# Binding a loop-rich site on a trehalose utilization protein

How does a small helical protein grip a surface made mostly of loops? This site, on a trehalose utilization protein from Planctomycetota, mixes proline and aromatic rings with histidines and acidic side chains. A binder has to cover the rings while leaving each polar group a partner or access to water.

The target sequence: MRLRLIAAALAALALAAPGPPEKARVLVLTGNEYPGHHWKETAPLLAKFLAEDARMTTEVQPDPSFLASPKLHEYDAVVLNYMNWESPDPGPEARASLKRFVEGGKGLVLVHFACGAFQGWPEFAEIAGRVYNPELPPHDPYGTFTVRIADASHPATKGLAPFETADELYTCLDGTHPIAVLATARSKLDGKDHPMAFASEYGKGRVFHCTLGHDVDALKTPGTQQLYRRGTAWAAGLAPSPD

The starting minibinder, 94 residues long: ESESREMQERLYEIAEEFLKKGFSVEALAEKVRELREEGYSIMEVREFLNSVLFILVERGDKESAEQAKEFLRLYLRRKGEEGEMKELKLIRKR

Predicted starting complex, target first:
């Protein structure tokens, strides 16, 4: 009886060992109205198709200064649908808070133009894995191209087929932080493969970065939605979906 | 419809019209000056130049495409200063 009680206590400790969470709260952080990227249309669409994974609940935050809120830590992942362009970013407290959030083990997802956020903050290149370099040609003109799966072993891409989309094919990413390239497309502009989706880690945090999604039409591509849904679930620490 | 897509389409059409007259680095530099005088921003000129490059690549005009690519690189590096014409003239010799 004592041996079984000790075994039950050890089994209870083993069962209490951390496993992947069952649910995640996901914040779509957006805002900063400017020509070319209409967050009022894209952010609700992002939130909607992410929540098609019933394990994720999504909220839209249209004020980027929310990054500095102590309530940020209540979320499991941030989906950054934001770029400050010529406006100041939300400042040092928001930067420090975002860094702590990701470094501490929370998830980050970058959507399309978000690679250009926080240009006055050099460490963002390490957090995002890759960032916009204004000295590079920016993209192929909006048009059709094939997205190929470069790494089918990653939870964000396992079981995904190559797909066709109409979008902006970004050619302007730069950085040296280690990344896992998950999906690529070949630019007609330079004849090279460019990452369309990639994963990295920053501290304890998982970062999923996808350059697809110029507008509502681009975000309606089923393969693009699958990449974001699976990548966000992975970044939030959720287990891969069963087969 | 996004404003960025509409702007890109407009600048692509301007690039197509420009190329109907043939390509040269001198013509390209003159067109960039005209666009700036007409009030196009440096970012809009980047989109125009990127469109010129893309069209030349699609046409298989390798020599003109290399010249346009170098022009774009210098324009982006110099942050849109057209007064760099002597550097641009070196492009023709490559």
């Amino acid at each position: 009886m004592r041996l079984r009680l000790i075994a039950a206590a050890l089994a209870a400790l083993a069962l209490a060992a951390p496993g992947p969470p069952e649910k995640a709260r996901v914040l779509v952080l957006t805002g900063n109205e400017y020509p070319g990227h209409h967050w009022k249309e894209t952010a609700p669409l992002l939130a909607k198709f992410l929540a098609e994974d019933a394990r994720m609940t999504t909220e839209v935050q249209p004020d980027p200064s929310f990054l500095a809120s102590p309530k940020l830590h209540e979320y499991d992942a941030v989906v950054l649908n934001y770029m400050n362009w010529e406006s100041p970013d939300p400042g040092p407290e928001a930067r420090a808070s975002l860094k702590r959030f990701v470094e501490g083990g929370k998830g980050l997802v970058l959507v399309h133009f978000a690679c250009g956020a926080f240009q006055g903050w050099p460490e963002f290149a390490e957090i995002a894995g890759r960032v916009y370099n204004p000295e590079l040609p920016p993209h192929d003109p909006y048009g059709t191209f094939t997205v190929r799966i470069a790494d089918a072993s990653h939870p964000a891409t396992k079981g995904l087929a190559p797909f066709e989309t109409a979008d902006e094919l970004y050619t302007c990413l730069d950085g040296t932080h280690p990344i896992a390239v998950l999906a690529t497309a070949r630019s007609k502009l330079d004849g090279k493969d460019h990452p369309m989706a990639f994963a990295s880690e920053y501290g304890k945090g998982r970062v999923f970065h996808c350059t697809l999604g110029h507008d509502v039409d681009a975000l309606k591509t089923p393969g693009t939605q699958q990449l974001y849904r699976r990548g966000t679930a992975w970044a939030a620490g959720l287990a891969p979906s069963p087969d | 419809e996004s404003e960025s897509r509409e702007m890109q389409e407009r600048l692509y059409e301007i690039a197509e019209e420009f190329l109907k007259k043939g390509f040269s680095v001198e013509a390209l530099a003159e067109k960039v000056r005209e666009l700036r005088e007409e009030g196009y921003s440096i970012m809009e000129v980047r989109e125009f130049l990127n469109s010129v490059l893309f069209i030349l690549v699609e046409r298989g005009d390798k020599e003109s495409a290399e010249q346009a690519k170098e022009f774009l690189r210098l324009y982006l590096r110099r942050k849109g200063e057209e007064g760099e014409m002597k550097e641009l003239k070196l492009i023709r010799k490559r």

All structures and outcomes here come from computational prediction, not from laboratory measurement. Each variant is built on, and compared with, the best design so far, called the parent sequence. Mutated residues belong to the binder, and the partners they touch belong to the target.

## Glutamate 3 to arginine

Glu3 only grazes the target's His38, so does reversing its charge matter? The mutation is predicted to be tolerated, and the parent sequence stays. Arginine makes the same glancing contact, probably too slight for charge to count.

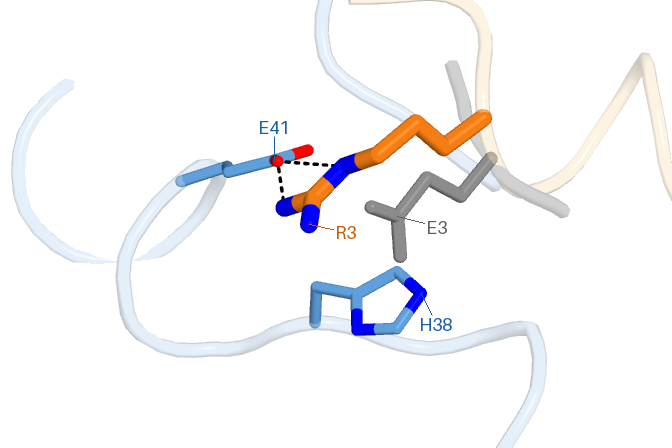
Glutamate 3 to arginine near His38 and Glu41, with the old side chain gray, the new one orange and target residues blue. The close-ups each come from a single predicted structure, whose polar contacts are dashed; the description keeps to bonds found in a majority of the models.

## Glutamine 8 to leucine, leucine 76 to valine

Gln8, in helix 1, hydrogen-bonds to the target's Glu168 and Tyr142 backbone, while Leu76, in helix 4, brushes Pro134. What follows when both change? Predicted binding holds level, and the parent sequence stays. Leu8 rests against Tyr142 and His214, and Val76 against Pro134, so packing may offset the lost bonds.

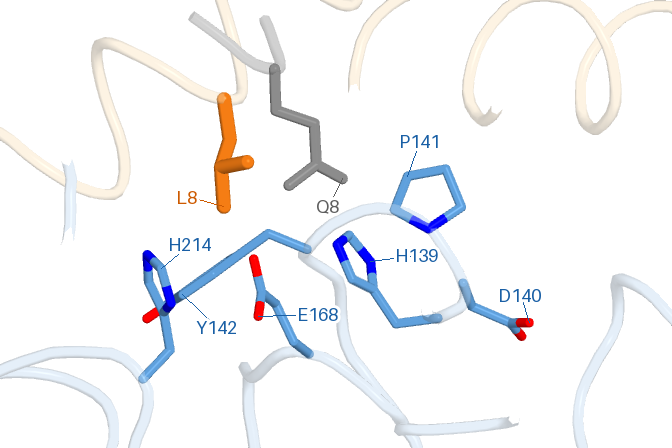
Glutamine 8 to leucine, with the target's Tyr142, Glu168 and His214.

## Glutamine 8 to lysine, leucine 90 to arginine

Gln8 bonds to the acidic Glu168, and Leu90, in the binder's tail, has no regular partner. How do positive charges fare here? The pair is predicted to be damaging and is dropped. No reliable bound arrangement emerges, and neither mutation can be blamed alone.

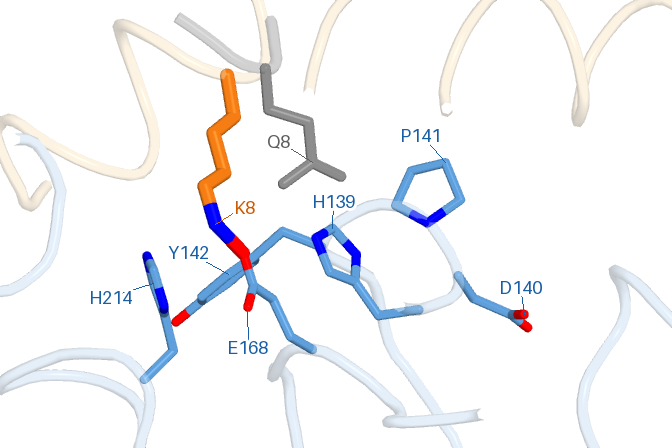
Glutamine 8 to lysine, with the target's Tyr142, Glu168 and His214.

## Phenylalanine 54 to tyrosine

Phe54, in helix 3, lies against the target's Asp140, Pro141, Lys188 and Leu189. What does an added hydroxyl do? It brings a predicted loss, so phenylalanine stays. The binder's placement becomes uncertain, perhaps because this patch accommodates a polar tip poorly.

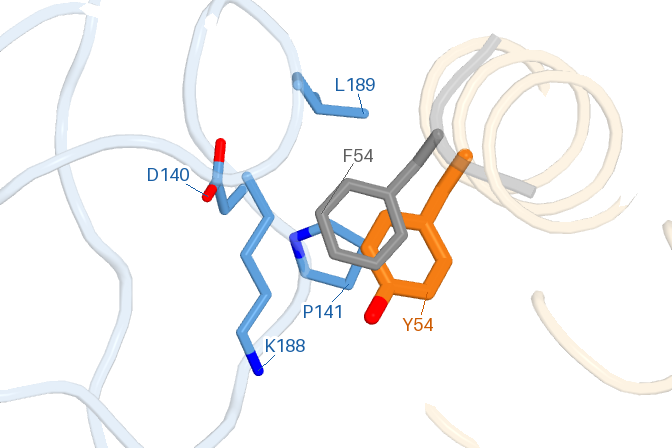
Phenylalanine 54 to tyrosine, with the target's Asp140, Pro141, Lys188 and Leu189.

## Glutamate 3 to proline

What if Glu3, with its faint contact to His38, gives way to a rigid ring? Predicted binding scarcely moves, and the parent sequence stands. The Pro3 backbone hydrogen-bonds to the target's His214, and the binder's Ser2 to Glu168, evidently without net benefit.

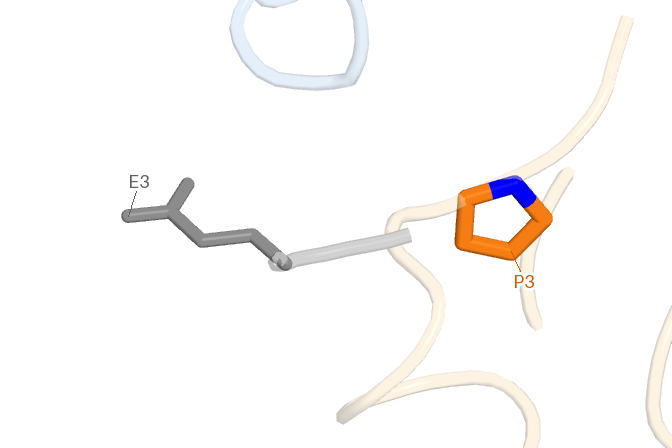
Glutamate 3 to proline, with no target residue near enough to draw.

## Asparagine 50 to histidine

Asn50, in helix 3, touches the target's Pro138 and hydrogen-bonds to the His139 backbone. How does a ring compare with this small amide? The predicted loss is large, and asparagine is retained. No dependable complex is modelled, but a backbone bond demands precise geometry, which bulkier histidine plausibly cannot meet.

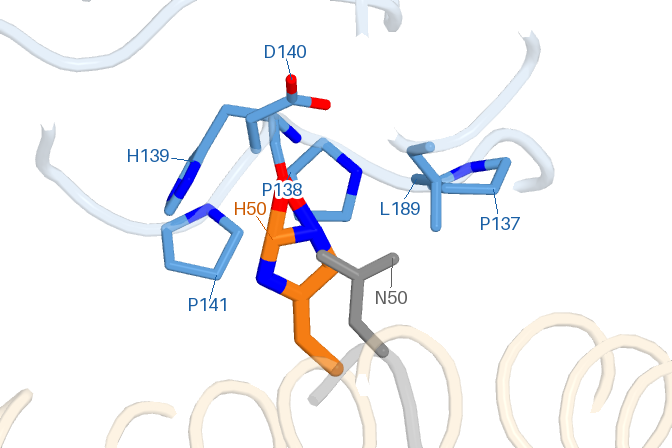
Asparagine 50 to histidine, with the target's Pro137, Pro138 and His139.

## Glutamine 8 to arginine

What does arginine alone do in place of Gln8, the partner of Glu168 and Tyr142? It is predicted to diminish binding and is discarded. As with lysine, the binder cannot be placed with confidence. Since the leucine variant is tolerated, poor fit of a long, charged chain seems likelier than a need for glutamine's bonds.

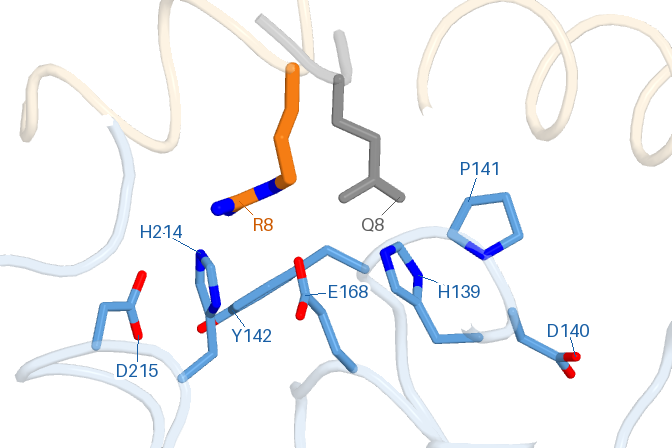
Glutamine 8 to arginine, with the target's Tyr142, Glu168 and Asp215.

## Serine 2 to asparagine, arginine 46 to leucine

Ser2 touches the target's Asp215, and Arg46, in helix 3, hydrogen-bonds to Tyr132. What comes of replacing both? A predicted loss leaves the parent sequence in place. The new contacts are uncertain; leucine's side chain cannot hydrogen-bond, but either mutation could be responsible.

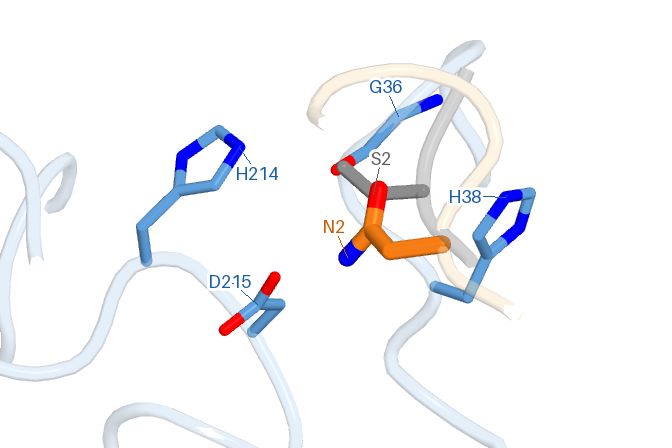
Serine 2 to asparagine, with the target's Gly36, His214 and Asp215.

## Glutamate 1 to methionine

Glu1 has no lasting contact with the target. Does the chain's first residue matter? The predicted gain is large, and this variant becomes the parent sequence.

Met1 nestles against the target's Tyr132 and Tyr170, and its backbone hydrogen-bonds to His37, His139 and Glu168. The binder's Ser2 and Glu3 add backbone bonds to Gly36 and His214, although its Met43 leaves Trp85. A flexible, nonpolar side chain probably settles among the rings and anchors the terminus, where glutamate would bring negative charge close to Glu168.

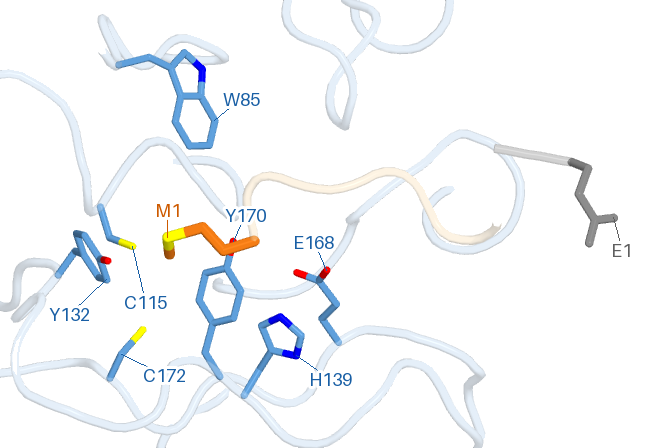
Glutamate 1 to methionine, with the target's Trp85, Tyr132, Glu168 and Tyr170.

## Leucine 76 to methionine

Leu76 now leans on the target's Pro134. What does an unbranched chain change? It is predicted to be advantageous and is carried forward. Met76 keeps that partner, while the binder's Arg46 gains backbone partners in Pro134 and Leu136, and its Leu72 loses Pro137. Methionine's flexibility may let this target loop seat more comfortably.

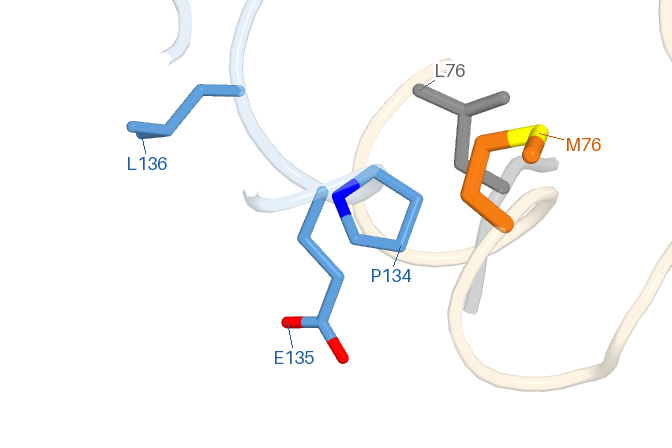
Leucine 76 to methionine, with the target's Pro134, Glu135 and Leu136.

## Lysine 69 to tryptophan, methionine 76 to tyrosine

From helix 4, Lys69 meets the target's Pro137 and Met76 meets Pro134. How do aromatic rings suit these prolines? Together they are predicted to be severely damaging, and neither is kept. Both proline contacts persist, but the binder's Arg46 loses its packing with Pro134 and its bond to Leu136. Bulk at either position may displace the loop.

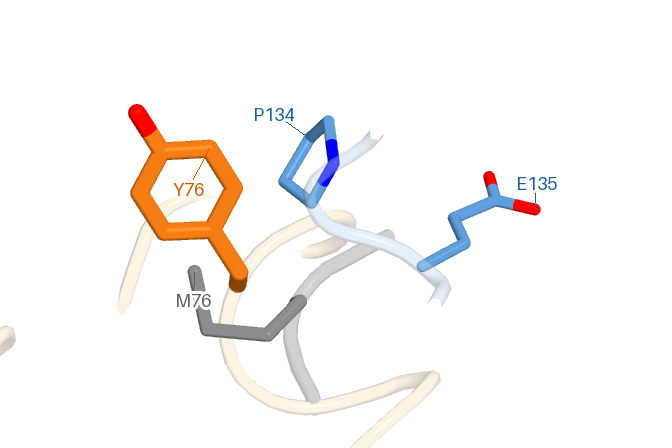
Methionine 76 to tyrosine, with the target's Pro134 and Glu135.

## Glycine 80 to isoleucine, arginine 92 to phenylalanine

Neither Gly80, in helix 4, nor Arg92, in the tail, steadily touches the target. What do hydrophobic replacements do? They are predicted to boost binding, and both enter the parent sequence.

Ile80 reaches the target's Pro134, while Phe92 lies against Val131, Asn133, Asp174 and Gly175. The binder's Glu87 and Leu88 also meet Trp85. The interface probably benefits from spreading along the tail, though the credit cannot be divided between the mutations.

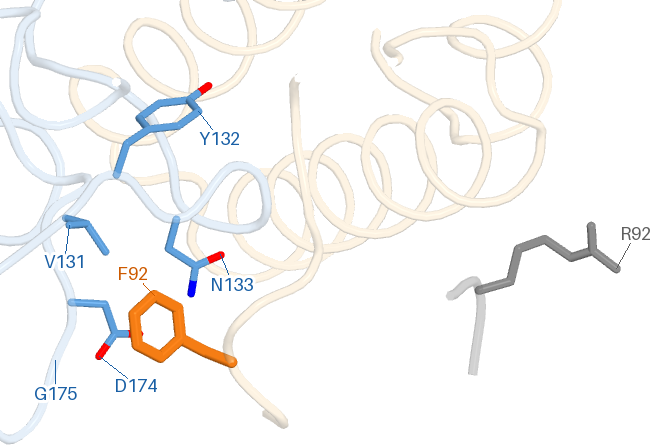
Arginine 92 to phenylalanine, with the target's Val131, Asn133, Asp174 and Gly175.

## Phenylalanine 54 to tyrosine, isoleucine 80 to tyrosine

Phe54 still occupies the patch around Asp140 and Leu189, and Ile80 covers Pro134. What if both become tyrosine? The result is a predicted loss, and the pair is set aside. Tyr80 retains Pro134, but Tyr54 loses Asp140, and the binder's Tyr12 slips off Pro141. This fits the earlier result at position 54, although Tyr80 may contribute.

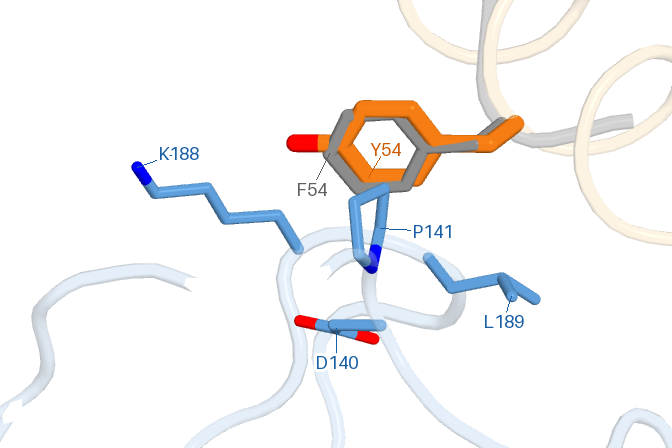
Phenylalanine 54 to tyrosine, beside the target's Asp140, Pro141, Lys188 and Leu189.

## Lysine 89 to isoleucine

In the tail, Lys89 lies along the target's Gln119 and Gly120, its backbone bonded to Gln119. How does a branched hydrophobic residue compare? It is predicted to diminish binding, so lysine remains. Ile89 finds no stable partner and neighbouring contacts rearrange, suggesting that branching alters the tail's path.

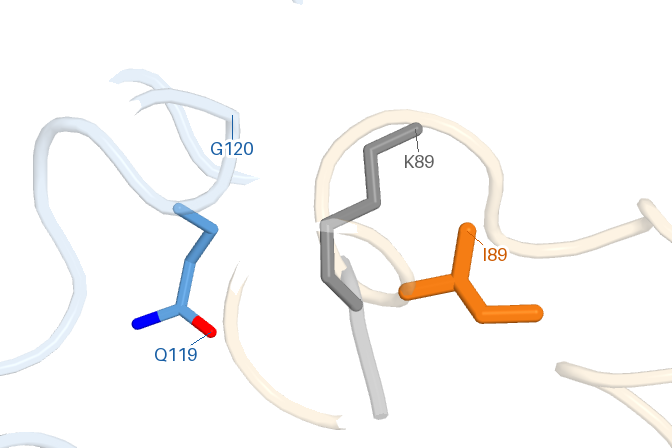
Lysine 89 to isoleucine, with the target's Gln119 and Gly120.

## Methionine 43 to isoleucine

In the current parent sequence, Met43 of helix 3 again touches the target's Trp85. Does its shape matter? Isoleucine is predicted to be tolerated but is not adopted. It keeps the Trp85 contact; the binder's Met1 loses its aromatic packing, perhaps balanced by new hydrogen bonds from neighbouring Ser2 and Ser4.

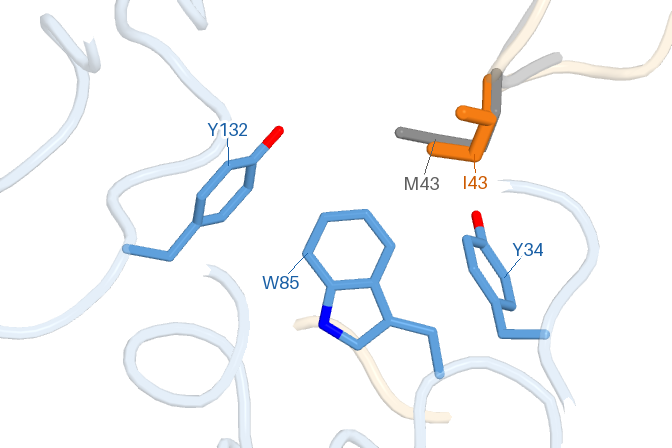
Methionine 43 to isoleucine, with the target's Tyr34, Trp85 and Tyr132.

## Arginine 5 to glutamine, isoleucine 91 to leucine

Arg5, in helix 1, touches the target's Tyr142 and forms salt bridges with Asp215 and Asp217, while Ile91 meets Gln119. What happens when both are replaced? Predicted binding is about the same, so the parent sequence stays. Leu91 only skims Gln119 and Val131, and Met1 again loses its packing. Gln5 hydrogen-bonds to arginine's former partners, which may compensate for the missing charge.

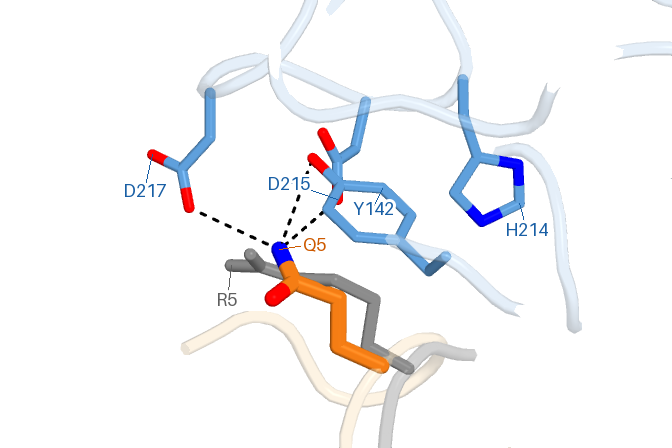
Arginine 5 to glutamine, with the target's Tyr142, Asp215 and Asp217.

## What does this target want?

The best design carries glutamate 1 to methionine, leucine 76 to methionine, glycine 80 to isoleucine and arginine 92 to phenylalanine, for a large predicted gain over the start.

Its sequence: MSESREMQERLYEIAEEFLKKGFSVEALAEKVRELREEGYSIMEVREFLNSVLFILVERGDKESAEQAKEFLRLYMRRKIEEGEMKELKLIFKR

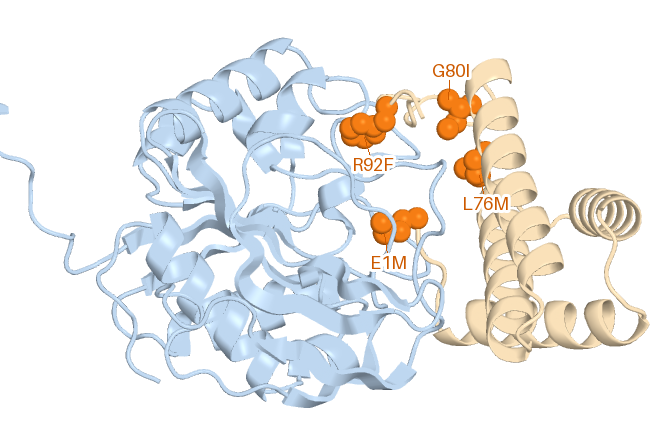
The final complex, with the target pale blue, the binder pale orange and the mutated side chains as orange spheres.

The predictions favor methionine at binder position 1, among the target's Trp85, Tyr132 and Tyr170, and a flexible methionine at 76, against Pro134. They also favor Ile80 and Phe92, tested only together, with Lys89 holding the tail beside the target's Gln119. On helix 3, they favor keeping the compact amide of Asn50 and the plain ring of Phe54.

Binder positions 3 and 43 appear more forgiving, and position 5 can apparently be polar without being charged. The predictions argue against long positive side chains at 8, histidine at 50, tyrosine at 54, isoleucine at 89, and large aromatics at 69 and 76 together. Hydrophobic side chains seem to help where they fit without disturbing nearby backbone hydrogen bonds.